The target is large ribosomal subunit protein uL10 from Clostridiaceae, possibly just one domain of it.

Target sequence: MSNSIREQKEQVVSEIKELINASKSLVVVNYQGINVEDDTALRKTMRENNVQYKVLKNTMVELAMADRDAEAFKAFLDGPNAFAFGEDEVTAAKLIKTFMTEKKKLEIKGGFVDGHVYGADEIKALADMPSKEELIAKLLGSMQNPISKVVRVLHALSPSTKFTYMVKALADQKAEAGEA

Starting minibinder sequence: GNHHHHHDDEDIEKLKEQLKLLYRLLIFLRMQKKKSDDDDDRRELRSLIDDTEEEIEEVKRKLRQ

Predicted structure:
Amino acid sequence: MSNSIREQKEQVVSEIKELINASKSLVVVNYQGINVEDDTALRKTMRENNVQYKVLKNTMVELAMADRDAEAFKAFLDGPNAFAFGEDEVTAAKLIKTFMTEKKKLEIKGGFVDGHVYGADEIKALADMPSKEELIAKLLGSMQNPISKVVRVLHALSPSTKFTYMVKALADQKAEAGEA
Amino acid sequence: GNHHHHHDDEDIEKLKEQLKLLYRLLIFLRMQKKKSDDDDDRRELRSLIDDTEEEIEEVKRKLRQ
Repeated sequence: MSNSIREQKEQVVSEIKELINASKSLVVVNYQGINVEDDTALRKTMRENNVQYKVLKNTMVELAMADRDAEAFKAFLDGPNAFAFGEDEVTAAKLIKTFMTEKKKLEIKGGFVDGHVYGADEIKALADMPSKEELIAKLLGSMQNPISKVVRVLHALSPSTKFTYMVKALADQKAEAGEA
Repeated sequence: GNHHHHHDDEDIEKLKEQLKLLYRLLIFLRMQKKKSDDDDDRRELRSLIDDTEEEIEEVKRKLRQ
């Protein structure tokens, strides 16, 4: 089938839209300065974890994102970018941050996760996401969070019943002791 | 970060750590809300998300001072 240049671009945009729709997370990284050996290792790790890691033209990704409530995403589309598409919310960000830490290469620009645009700091926080139980424990230990909020979060996230009772007991002890 | 040997440097670091915790909480709440089919749970999750977003904006405001 013969395609015009416009039709070829429309096909690329359509393929990117399908990839976005099939993915729970999209992380944007600047790949400038990565060497061949590190790039090969990164791509192998991505493939092993079902993360599609692609260098795409920023203008094609912008067009593919045009149907989304994602205006803030455009700010990431400058410079030499690669795009990591994950099947879950966390894996792509985690792999990229681990690689950044070990190789001192790549720069997280931001991402689009479950319909929300996140900046670089948010994607880095997602990459080091603790378990739900650990998060709740950290909230309980924080002086900035009232115990009533921690109990509401516990209910909303529905960790295991055993963990729920333990956290509630600790929260009650904290309230009685008046300690944070 | 610590930029000067002022009380503000310790407060800034604590605020940055709190902001990171709030981002993680926000992301978990949004993921859980998307998975939830129960209207009461979704309503409570929306309330918690709104509260967390307000806390994030307050921490950002403090970091700008």

All structures here are computed rather than measured, so read every effect on binding as a prediction.

## Design 1: positions 27, 48 and 55

Mutating the binder from I to L at position 27, L to M at position 48 and E to S at position 55 is predicted to impair binding. In the starting design, I27 rests against target Y118, L126 and M129, L48 lies on target R152 and V153, and E55 forms a salt bridge with target K149. The variant cannot be placed reliably, so its contacts are unknown. Serine cannot supply the charge for that bridge, but any of the mutations could be responsible.

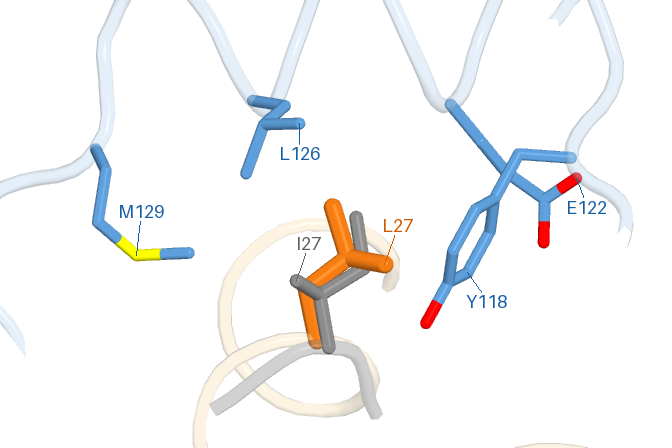
I to L at position 27 near target Y118, L126 and M129, with the old side chain gray, the new one orange and target residues blue. Throughout, dashed lines are the polar contacts of just the one model drawn; the text counts only contacts that most of the models share.

## Design 2: positions 25 and 45

With L to F at position 25 and L to R at position 45, the design is expected to be a weaker binder. Both leucines meet nonpolar target residues in the current lead: L25 touches L135, L139 and V153, while L45 touches A156. No dependable pose emerges. A rigid ring may crowd the first site, or a charge may suit the second poorly.

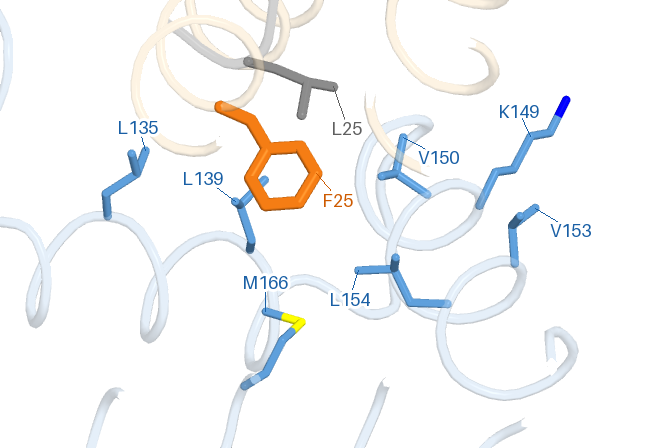
L to F at position 25, with target L135, L139 and V153.

## Design 3: positions 23 and 27

Together, Y to H at position 23 and I to Y at position 27 are predicted to destabilize the complex. The current lead sets Y23 against target E122 and I27 against the largely hydrophobic patch of target Y118, L126 and M129. Tyrosine may be too bulky there, though the variant's placement is uncertain and the histidine could matter too.

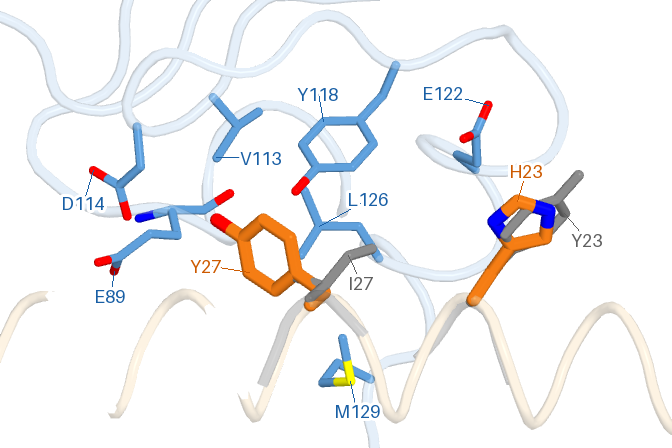
I to Y at position 27 and Y to H at position 23, overlaid on the earlier pose, with target Y118, E122, L126 and M129.

## Design 4: position 55

On its own, E to I at position 55 is predicted to be harmful. Isoleucine cannot replace the glutamate's salt bridge to target K149. The model settles on no clear arrangement, but both this design and the earlier one carrying serine are consistent with a need for negative charge here.

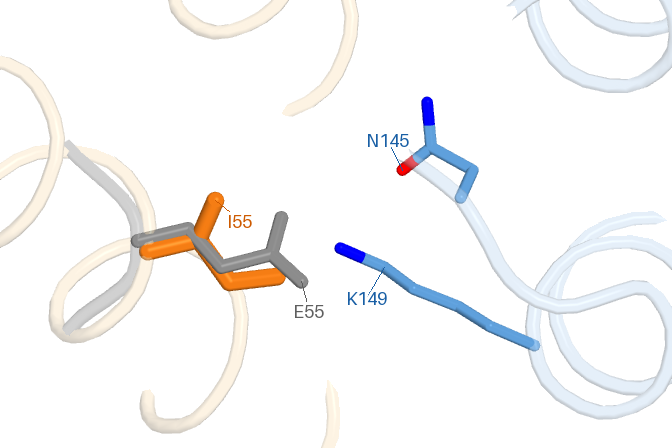
E to I at position 55, overlaid on the earlier pose, with target N145 and K149.

## Design 5: position 35

The design with K to R at position 35 is expected to be a weaker binder. Binder K35 only grazes target E89, and arginine keeps the positive charge. With no trustworthy pose for the variant, the contacts do not explain the result.

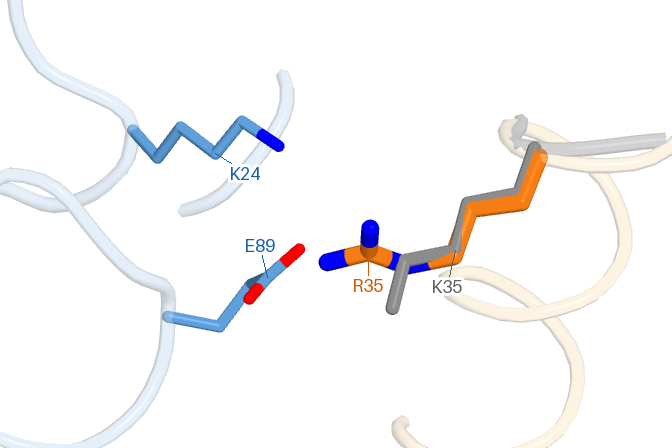
K to R at position 35, overlaid on the earlier pose, with target K24 and E89.

## Design 6: position 22

Changing L to W at position 22 is predicted to impair binding. Binder L22 makes only marginal contact with target K149. The much larger tryptophan might not fit at this edge of the interface, but its position is too uncertain to say.

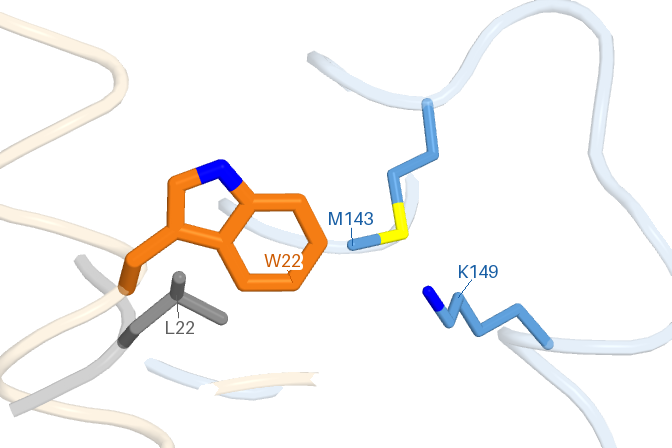
L to W at position 22, with target M143 and K149.

## Design 7: position 44

The mutation E to D at position 44 is predicted to destabilize the complex. In the current lead, E44 forms a salt bridge with target R152. Aspartate has the same charge but is one methylene shorter, so reach may matter as well as charge. That remains an inference, since the variant has no well-defined pose.

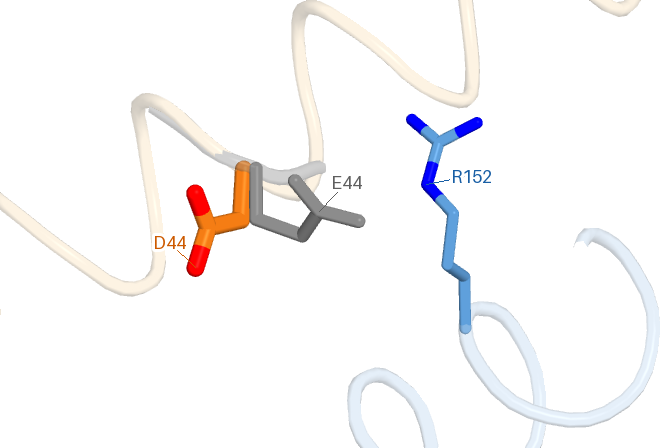
E to D at position 44, overlaid on the earlier pose, with target R152.

## Design 8: positions 23 and 25

Pairing Y to N at position 23 with L to F at position 25 is predicted to be harmful. Asparagine offers less surface than tyrosine to target E122, and phenylalanine again replaces the leucine beside target L135, L139 and V153. The binder's placement is unresolved. Both designs with F25 carry another mutation, so the ring cannot be singled out.

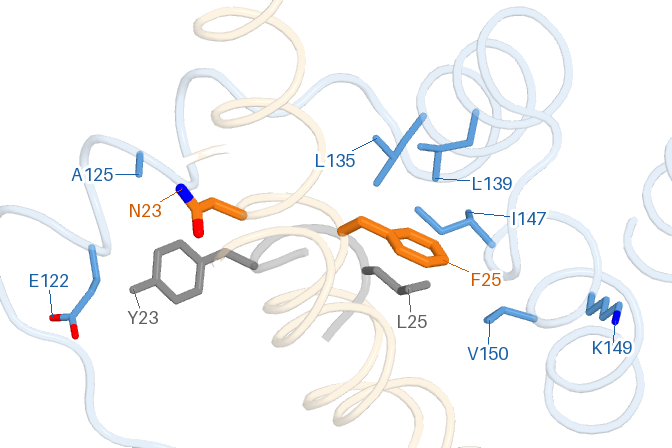
L to F at position 25 and Y to N at position 23, with target E122, A125, L135 and L139.

## Design 9: positions 18, 28 and 34

Combining Q to R at position 18, F to T at position 28 and K to T at position 34 is predicted to improve binding. R18 keeps the glutamine's contact with target Q144 and adds a hydrogen bond to target N145. T34 stays against target D114, as the lysine did, and now hydrogen bonds to it.

F28 touched target M129, P130, K132, L135 and L157, whereas the smaller T28 retains only L135 and L157. The new hydrogen bonds may outweigh that loss, or threonine may simply fit more comfortably. The effects cannot be separated, and all three mutations carry forward in the current lead.

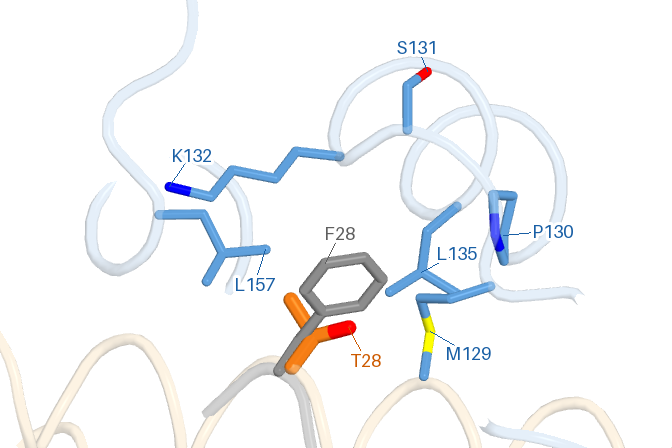
F to T at position 28, with target M129, P130, K132, L135 and L157.

## Design 10: positions 21 and 27

With L to I at position 21 and I to D at position 27, the design is expected to be a much weaker binder. L21 lies against target K138 and L139, and isoleucine branches closer to the backbone, changing the shape on offer. Aspartate brings a charge to the patch of target Y118, L126 and M129, where shedding its water would be costly. That is a plausible cause, but neither a reliable pose nor a lone mutation confirms it.

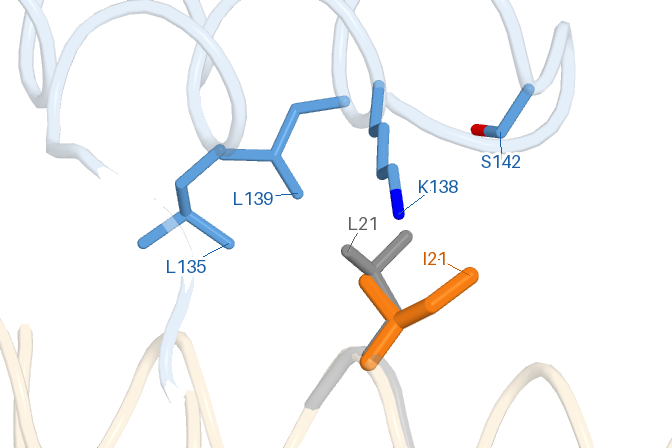
L to I at position 21, overlaid on the earlier pose, with target L135, K138, L139 and S142.

## Design 11: positions 30, 32 and 55

The mutations R to L at position 30, Q to E at position 32 and E to I at position 55 are predicted to impair binding severely. In the current lead, R30 lies along target H116 and Y118, while Q32 hydrogen bonds to target K132 and touches L157. Isoleucine at position 55 again rules out the salt bridge to target K149. The loss is greater than with that mutation alone in the starting design, so the other two may add to it, although the variant's contacts cannot be established.

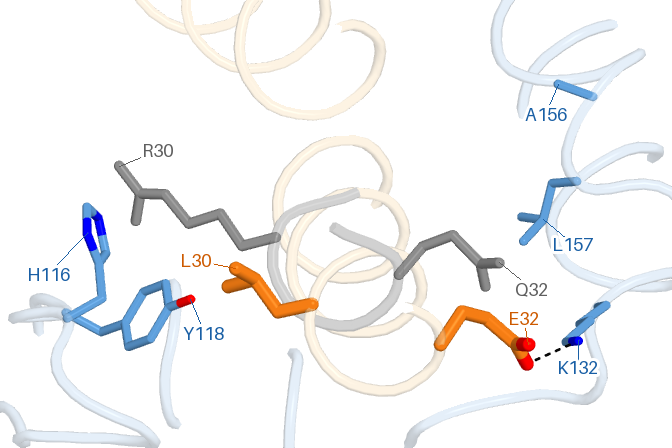
Q to E at position 32 and R to L at position 30, with target H116, Y118, K132 and L157.

## Design 12: positions 45 and 48

Introducing L to Y at position 45 and L to A at position 48 is predicted to destabilize the complex. These leucines on the binder's second helix cover target A156, R152 and V153. Tyrosine adds bulk while alanine removes it, and either could spoil the fit. The model gives no convincing pose to decide between them.

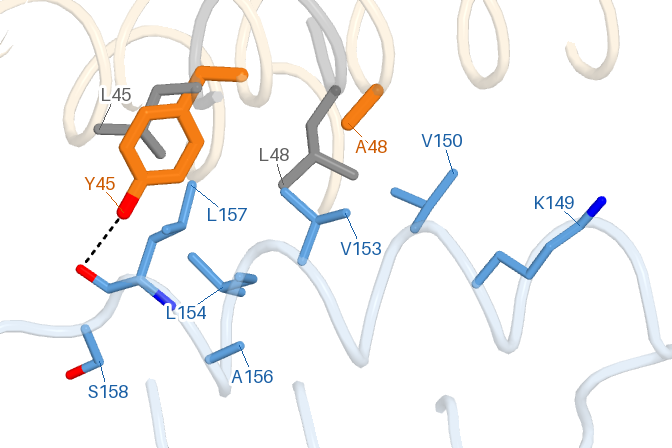
L to A at position 48 and L to Y at position 45, with target V153, A156 and L157.

## Design 13: positions 41 and 51

Together, D to H at position 41 and D to E at position 51 are predicted to be helpful. D41 had no consistent target contact, whereas H41 hydrogen bonds to the backbone of target A156. E51 preserves the salt bridge to target R152 with a longer side chain. Elsewhere, binder L25 loses touch with target L135. The added bond or the extra reach could account for the gain, and both mutations join the current lead.

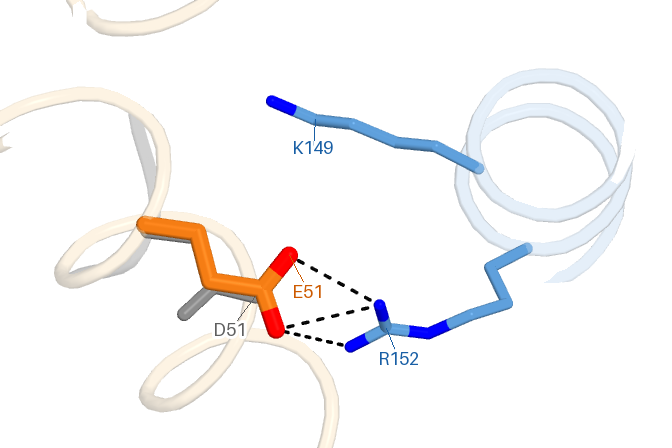
D to E at position 51, with target K149 and R152.

## Design 14: position 24

The single mutation R to Q at position 24 is predicted to stabilize the complex substantially. Glutamine keeps the arginine's hydrogen bonds to the backbone of target A125 and D128, and still touches target A125, M129 and P130. It gives up the salt bridge to target D128, but binder K20 now comes against A125 and D128.

The site may prefer a shorter, neutral hydrogen-bond donor that leaves room for K20. Removing the charge could also help, since R24 sat near target K138 in the starting design. This design becomes the current lead.

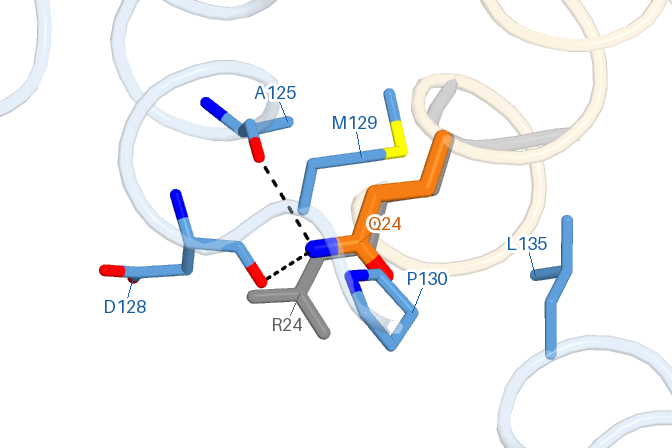
R to Q at position 24, with target A125, D128, M129 and P130.

## Design 15: positions 27 and 44

Combining I to V at position 27 with E to W at position 44 is predicted to be very harmful. V27 still meets target Y118, L126 and M129, though with a smaller side chain. W44 lies against target R152 and H155 but cannot form the glutamate's salt bridge. Binder Y23 also loses contact with target D121 and A125, and binder R30 with target Y118. The missing charge pair and the looser first helix may both contribute.

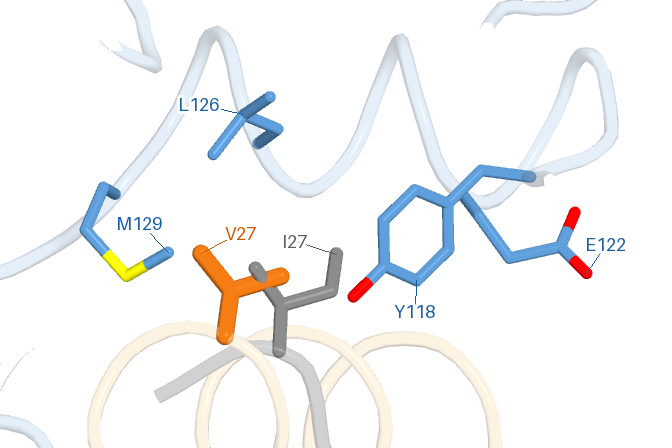
I to V at position 27, with target Y118, E122, L126 and M129.

## What the target wants

Design 14 is the best overall. It has a confidently modeled interface and is expected to be a much stronger binder than the starting design, carrying the new residues R18, Q24, T28, T34, H41 and E51.

Final sequence: GNHHHHHDDEDIEKLKERLKLLYQLLITLRMQKTKSDDDDHRRELRSLIDETEEEIEEVKRKLRQ

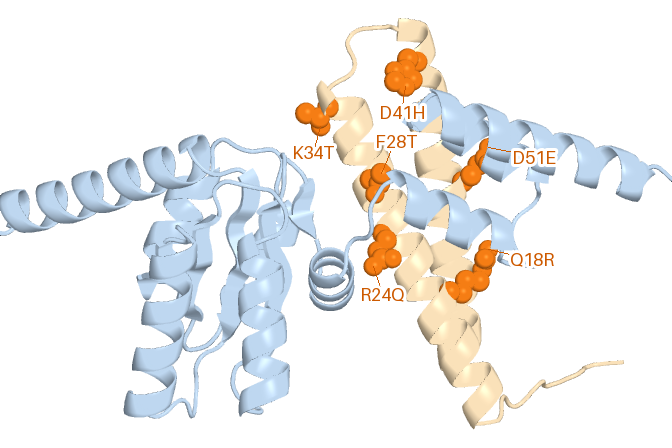
The final complex, with the target pale blue, the binder pale orange and side chains that differ from the start as orange spheres.

On the binder's first helix, the predictions favor medium-sized aliphatic side chains: L21 and L25 around target L139, and I27 against target Y118, L126 and M129. Y23 and R30 add flanking contacts. Neutral Q24, bonded to the backbone of target A125 and D128, is the clearest single gain, with K20 pairing with D128 beside it. R18, Q32 and T34 hydrogen bond to target Q144, K132 and D114, respectively, and T28 meets target L135 and L157, although positions 18, 28 and 34 are tested only together.

On the second helix, the predictions favor glutamates facing the target's positive charges: E44 and E51 for R152, and E55 for K149. Binder L45 and L48 supply nonpolar contact, while S47 hydrogen bonds to target R152 and H41 to the backbone of target A156.

The predictions argue against shortening E44, removing the charge at position 55, and placing tryptophan at position 22 or arginine at position 24 or 35. Substitutions at positions 21, 23, 25, 27, 30, 32, 45 and 48 also fare poorly, but always alongside other mutations, so the case for keeping each of those residues is less certain.